The target is an AMP-binding protein from Pseudomonas aeruginosa, possibly just one domain of it: MNQPSYTSGRQDVALLATTVGDAFDATVAHHAEREALVVRHQRLRYSWRQLAERVDTYARAFIALGLRPGERLGIWAPNCAEWCITQFASAKVGAVLVNINPAYRSSELEYALKQSGCSWLICADAFKTSDYHVMLGDLLPELARARPGELASERLPELRGVISLAERAPAGFLHWQGLPGLAAAVGAEELRQRQASLQFDEPINIQYTSGTTGFPKGASRRPYG

The starting design is a 63-residue minibinder: MTEEEIAEKLAAQLYQFLVSYGYIPDDPDGDILEVILPDGKVLSVDEEDIEETRKYVKKILKR

In silico complex, binder last:
């Protein structure tokens, strides 16, 4: 019997009575210059202000990509600053972040993406011996011919695109570093309106855990608040 | 709730997301992230300290 992964985070944060995005904004308003996040393997240190600038930029980019409230955004990467930025940015736009174990291989990845119905996937280029770009190209041969953001896959018909965290990626991928360019089409007021429409009791994450005998199962978690 | 308590809970929540939904390195030289509490205390996603830090974070979130 496999118990879906669930977190005690909902119980641990139930007293906030606000969305994660609103709590984030309140923290930034009062602690902008304090250090928030250090990512040693990327040699990055962010104050709350620096983190907020990135979170808001990527949230606007997600809106520009057409990511709607309730849609699933997958992330397949080891821990990194971009993961943290994505967690807050997806929460601000009402997307449900689908966390995919970096150790998953192609069949587990396909299962998770299909079951969750991800519209977009953010991925690293590799993890240990897995070359994520090659694995995705094999899983989704349509990527090689697709215009970025216009993927039409038989295997994963809901998936519209793949965004690589790497500076270089095969044809058909979007690049994380290029997403800020899309944010220009979406102003701060549009982001505020999207964020204000969200309910604090709506899901913000789906976590996939390994099954003991079959494909991994997903678990959904409501945000605290 | 004070501004300091809100910031503390948000930082604790970020850490909780990382250890619950992210990848916990199985190598001490792996992908190390640190979340900084308002008082300067460091919460590391280092497997060596993970259980003590998880307990501490749960206490913050329950306040």
């Amino acid at each position: 019997m496999n118990q879906p992964s669930y977190t005690s985070g909902r119980q641990d944060v139930a007293l906030l009575a606000t969305t994660v995005g609103d709590a984030f904004d309140a923290t930034v308003a009062h602690h902008a210059e304090r250090e928030a996040l250090v990512v040693r393997h990327q040699r990055l240190r962010y104050s709350w202000r620096q983190l907020a600038e990135r979170v808001d930029t990527y949230a606007r980019a997600f809106i520009a990509l057409g990511l709607r409230p309730g849609e699933r955004l997958g992330i397949w990467a080891p821990n990194c600053a971009e993961w943290c930025i994505t967690q807050f940015a997806s929460a601000k736009v009402g997307a449900v972040l689908v966390n995919i174990n970096p150790a998953y291989r192609s069949s587990e990845l396909e299962y998770a993406l299909k079951q969750s119905g991800c519209s977009w996937l953010i991925c690293a280029d590799a993890f240990k011996t897995s070359d994520y770009h090659v694995m995705l190209g094999d899983l989704l041969p349509e990527l090689a011919r697709a215009r970025p953001g216009e993927l039409a896959s038989e295997r994963l018909p809901e998936l519209r695109g793949v965004i690589s965290l790497a500076e270089r990626a095969p044809a058909g991928f979007l690049h994380w570093q290029g997403l800020p360019g899309l944010a220009a089409a979406v102003g701060a007021e549009e982001l505020r309106q999207r964020q204000a429409s969200l309910q604090f009791d709506e899901p913000i994450n789906i976590q996939y855990t390994s099954g003991t005998t079959g494909f991994p199962k997903g678990a959904s978690r409501r945000p605290y608040g | 709730m004070t501004e300091e308590e809100i910031a503390e809970k948000l930082a604790a929540q970020l850490y909780q997301f990382l250890v619950s939904y992210g990848y916990i390195p199985d190598d001490p030289d792996g992908d190390i992230l640190e979340v900084i509490l308002p008082d300067g205390k460091v919460l590391s996603v280092d497997e060596e300290d993970i259980e003590e830090t998880r307990k501490y974070v749960k206490k913050i979130l329950k306040r």

The site has a helical side and a strand side. The binder's first helix lies against target A23, F24, T27, W83, C84 and F88, while binder residues 32 to 36 pair through backbone hydrogen bonds with target A36, V38 and R40. The binder loop between them reaches target H41, N79, F127 and K128. All structures and binding effects here are computed by a model rather than measured.

Each round is compared with the reference, meaning the best design so far. Changes always refer to binder residues.

Round 1 is D31Y, at a loop aspartate that rests against target H41. It is predicted to be beneficial and becomes the reference. The tyrosine keeps H41, adds target P78 and F127, and hydrogen-bonds through its backbone to target N79. The ring probably covers a nonpolar patch that a short, charged side chain cannot use.

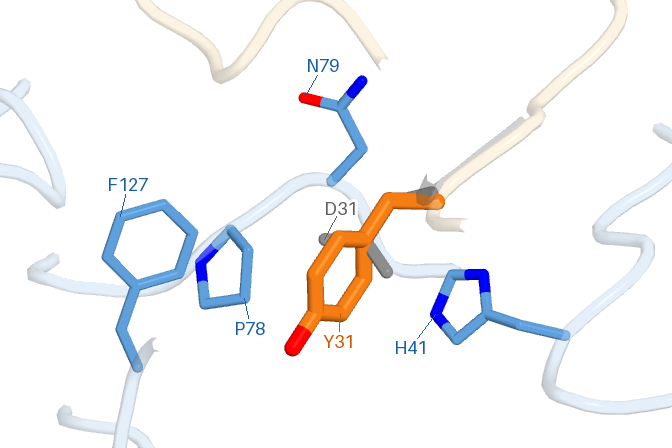
D31Y, with the old side chain in gray, the new one in orange, and target H41, P78, N79 and F127 in blue. In every panel, a dashed line is a polar contact in that particular model; some don't hold up in repeat predictions, and the text doesn't count them.

Round 2 tries E34V. This strand glutamate pairs with the backbone of target V38 and forms a salt bridge with target R40. The variant ranks far worse, and the model cannot place it reliably. Valine generally suits strands, so the lost charge pairing is the likelier cause.

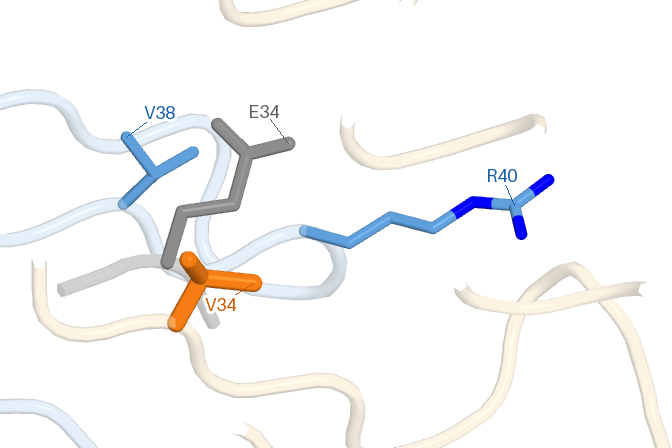
E34V beside target V38 and R40.

Round 3 combines I32D+I36T. I32 lies against target R40, I36 meets target E35 and A36, and both make backbone hydrogen bonds to the target. The pair is predicted to be strongly deleterious, with no dependable binding geometry. The isoleucines may shelter the strand pairing from water, though their effects cannot be separated.

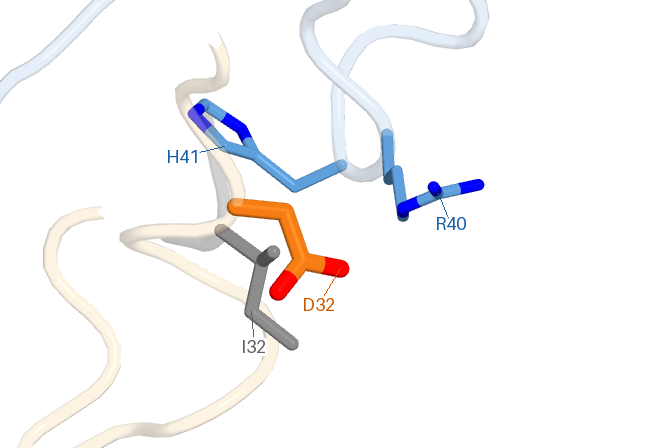
I32D with target R40 and H41.

In round 4, A7Y+I36N alters a helix alanine facing target T27 and the isoleucine beside target E35 and A36. This ranks far worse and yields no trustworthy complex. Tyrosine might crowd the helix contact, or a polar residue at 36 might undermine the strand, which would also fit round 3.

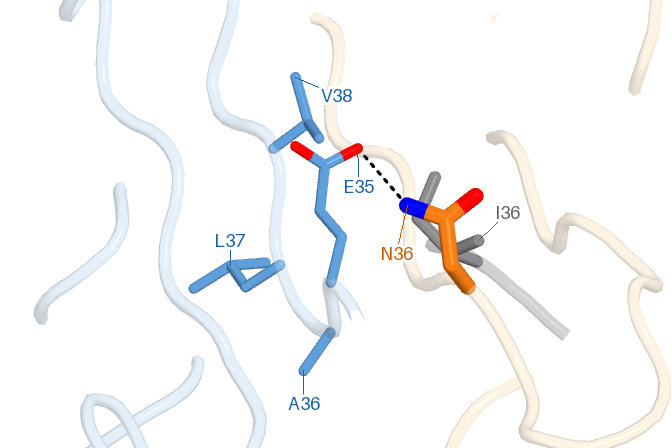
I36N alongside target E35, A36, L37 and V38.

Round 5 is L10K+S20N. L10 sits among target A23, F24, T27, W48 and F88, and the S20 backbone hydrogen-bonds to target Q207. The result ranks worse. The binder shifts, K10 keeps A23 but otherwise meets target L16, T18 and A26, and N20 bonds to the backbone of target P223. Burying a charge among aromatics is costly, which plausibly explains lysine leaving the pocket, although S20N may contribute.

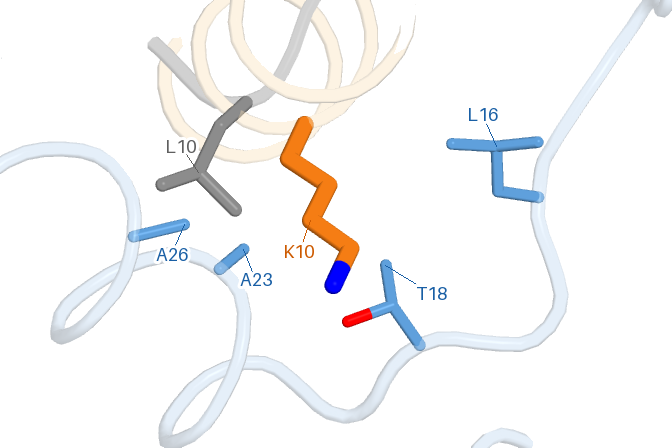
L10K near target L16, T18, A23 and A26, with the old binder overlaid on the new pose.

Round 6 tests Y21N+Y31S. Y21 touches target W83, N99, N205 and Q207, while Y31 covers target H41, P78 and F127. A strongly deleterious effect is predicted, and the binder's placement becomes uncertain. Losing both broad aromatic surfaces is a reasonable explanation, but their shares are unknown.

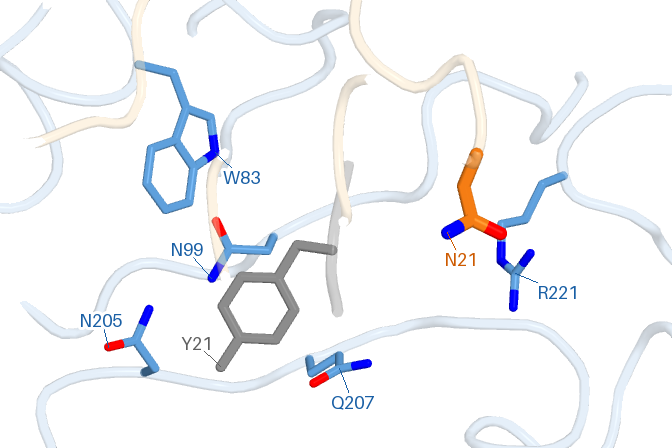
Y21N superimposed on the earlier design's pose, with target W83, N99, N205 and Q207.

Round 7 pairs E3I+L33F. E3 leans on target H30, and L33 fits against target V39, N79 and C80. The variant ranks far worse, leaving no reliable contacts to inspect. A rigid ring may be too bulky at 33, though the change at 3 could also matter.

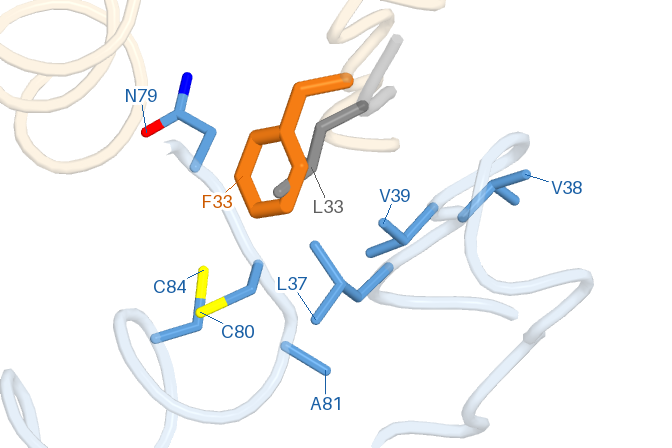
L33F among target L37, V39, N79, C80 and C84.

Round 8, E34L, returns to the glutamate that pairs with target V38 and R40. It is predicted to be strongly deleterious, and no convincing complex emerges. Two different nonpolar residues have now fared badly here as single changes, which points to the salt bridge with R40.

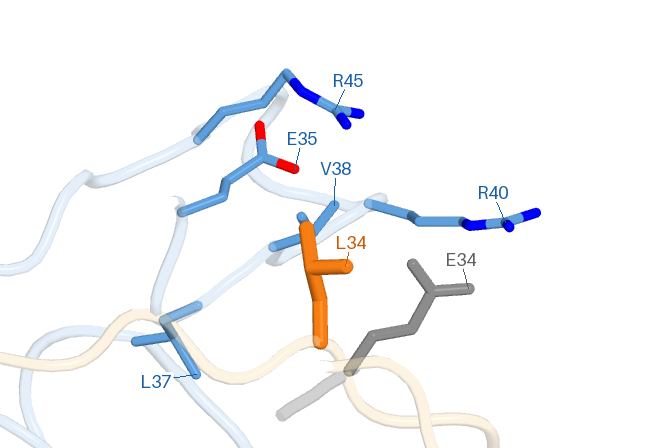
E34L placed on the earlier design's pose, near target V38, R40 and R45.

Round 9 makes V45T, at a loop valine that only grazes target N79. The variant ranks better, so the reference now carries D31Y+V45T. Threonine is just as peripheral, but the binder shifts: E3 trades target H30 for a hydrogen bond to target H31, K9 reaches target A23, and M1 and A7 lose contacts. The contacts at 45 do not explain the gain.

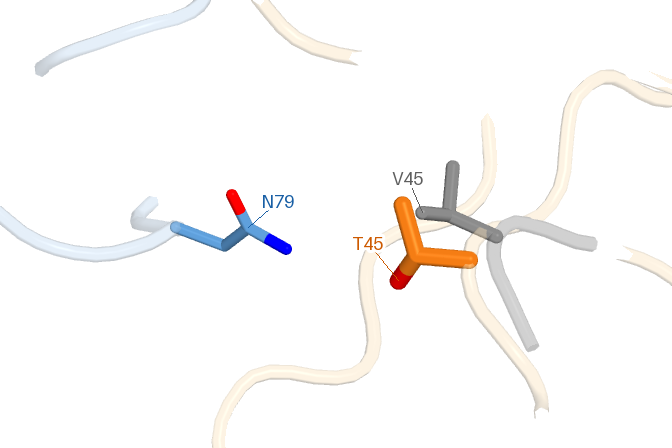
V45T and target N79.

Round 10 is F17Y+Y31D. In the reference, F17 touches target N79 and W83, and Y31 touches target H41, P78, N79 and F127. Together the changes are predicted to be deleterious. In a shifted pose, Y17 meets target W83 and Q87 and hydrogen-bonds to target N205, while D31 hardly reaches the target. Undoing round 1 is the likely cost, so F17Y itself remains hard to judge.

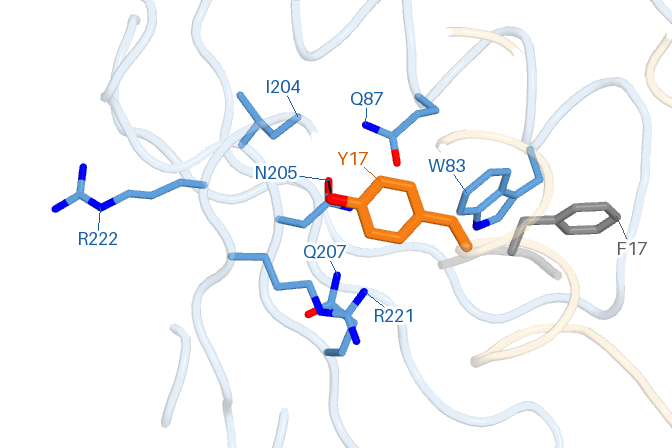
F17Y with target W83, Q87 and N205, the old binder superimposed on the new pose.

Round 11 tries F17I+I24W, replacing the ring beside target N79 and W83 and a loop residue with no consistent target contact. The prediction is neutral, and the reference stays. I17 keeps both partners, W24 reaches target P78, and Y21 loses target I100. Position 17 may not need a ring, unless a gain at 24 masks a loss.

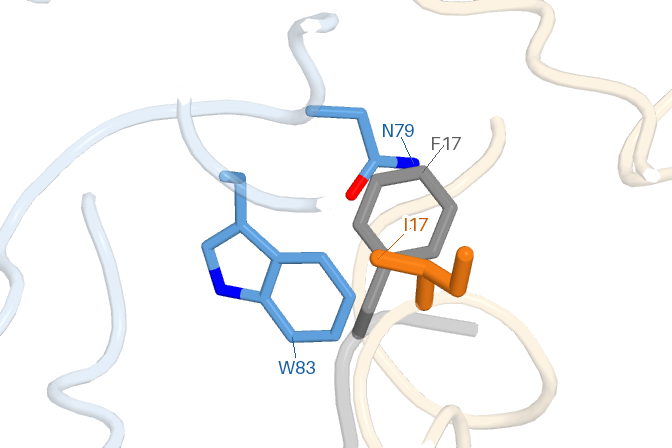
F17I next to target N79 and W83.

Round 12 combines F17N+L33V. F17 contacts target N79 and W83, and L33 contacts target L37, V39, N79 and C80. This ranks better, and both changes join the reference. N17 stays against W83 and hydrogen-bonds to target Q87, while V33 retains V39 and N79. The binder also moves, bringing E3 back to target H30, A7 to target T27 and L14 to target C84. The new hydrogen bond, valine's compact shape and strand preference, or both could be responsible.

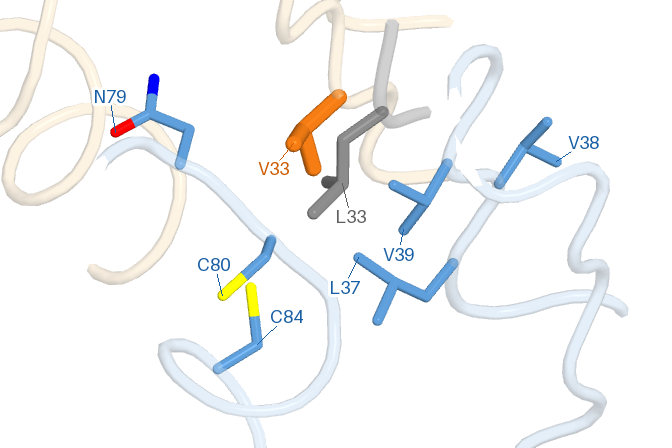
L33V with target L37, V39, N79 and C80.

In round 13, A7L+Q13E changes the alanine against target T27 and a helix glutamine without a stable target partner. The design ranks far worse. E13 touches target V20 and hydrogen-bonds to target Q87 and N205, but the binder is displaced, L7 holds no lasting contact, and L10 loses target F24. As in round 4, a larger residue at 7 may not fit, or E13 may draw the helix out of position.

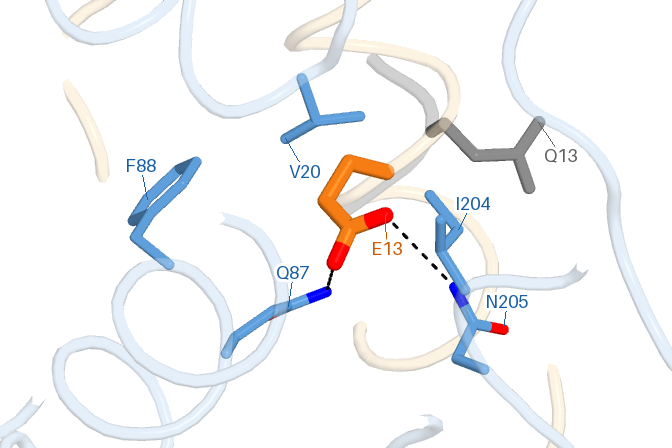
Q13E near target V20, Q87 and N205, with the old binder aligned to the new pose.

Round 14 is E3Q, at the glutamate resting on target H30. It is predicted to be neutral and is not kept. Glutamine makes the same contact, suggesting that this charge matters little.

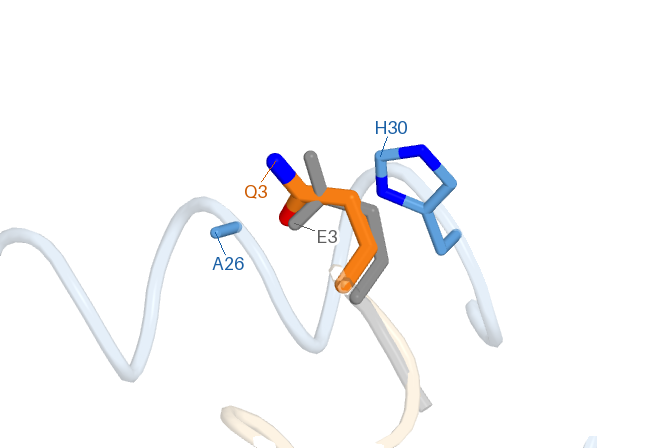
E3Q beside target A26 and H30.

Round 15 tests L18V+V33Y. L18 lies against target N79, W83 and C84, and V33 against target V39 and N79. The combination ranks far worse. V18 keeps only W83, whereas Y33 adds target L37 and C80, including a hydrogen bond to the C80 backbone. Extra contacts evidently do not guarantee a better rank. Thinner packing at 18 could be the cause, as could aromatic bulk at 33, echoing round 7.

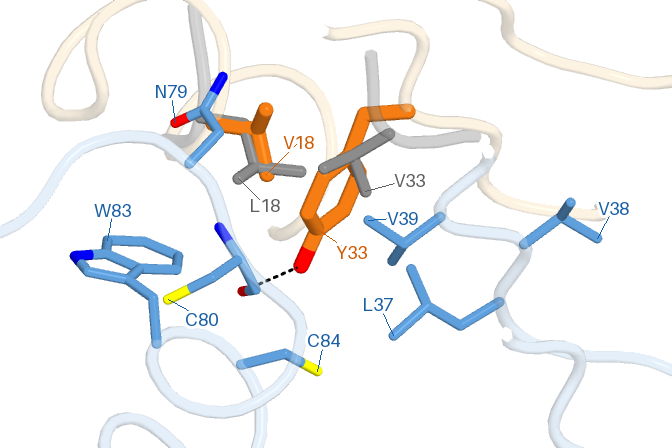
L18V+V33Y among target L37, V39, N79, C80, W83 and C84.

The best design overall carries F17N+D31Y+L33V+V45T, ranks far better than the start and has a confidently predicted interface: MTEEEIAEKLAAQLYQNLVSYGYIPDDPDGYIVEVILPDGKVLSTDEEDIEETRKYVKKILKR

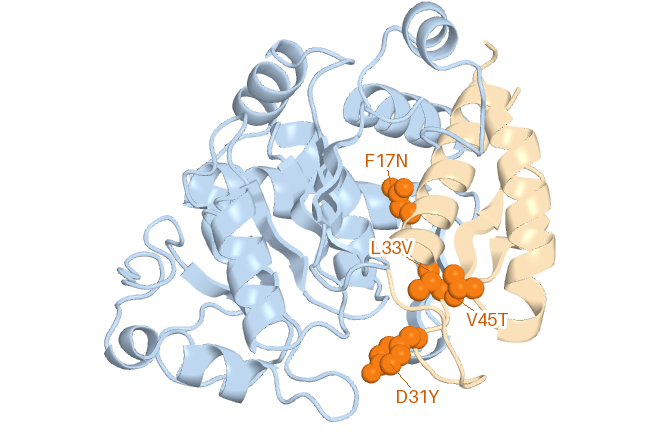
The whole final complex, with the target in pale blue, the binder in pale orange and side chains that differ from the start as orange spheres.

Against this target, the predictions favor a nonpolar helix face joined to a paired strand. On the helix, L10 fills the pocket around target F24, W48 and F88, while L14 and L18 cover target W83, C84 and F88 between them. The best design keeps a small residue at 7 and tyrosine at 21, and uses asparagine at 17 to reach target Q87. In the loop, tyrosine is favored over aspartate at 31, against target H41, P78 and F127. Along the strand, the preferred pattern is glutamate at 34 opposite target R40, isoleucines at 32 and 36, and a compact aliphatic residue at 33. Threonine at 45 is favored for unclear reasons, and position 3 accepts glutamate or glutamine.

The clearest thing to avoid is a nonpolar replacement for E34. The predictions also disfavor a charge at 10, bulk at 7, aromatics at 33, polar residues at 32 or 36, and smaller side chains at 18 or 21, although each of those warnings rests on paired changes.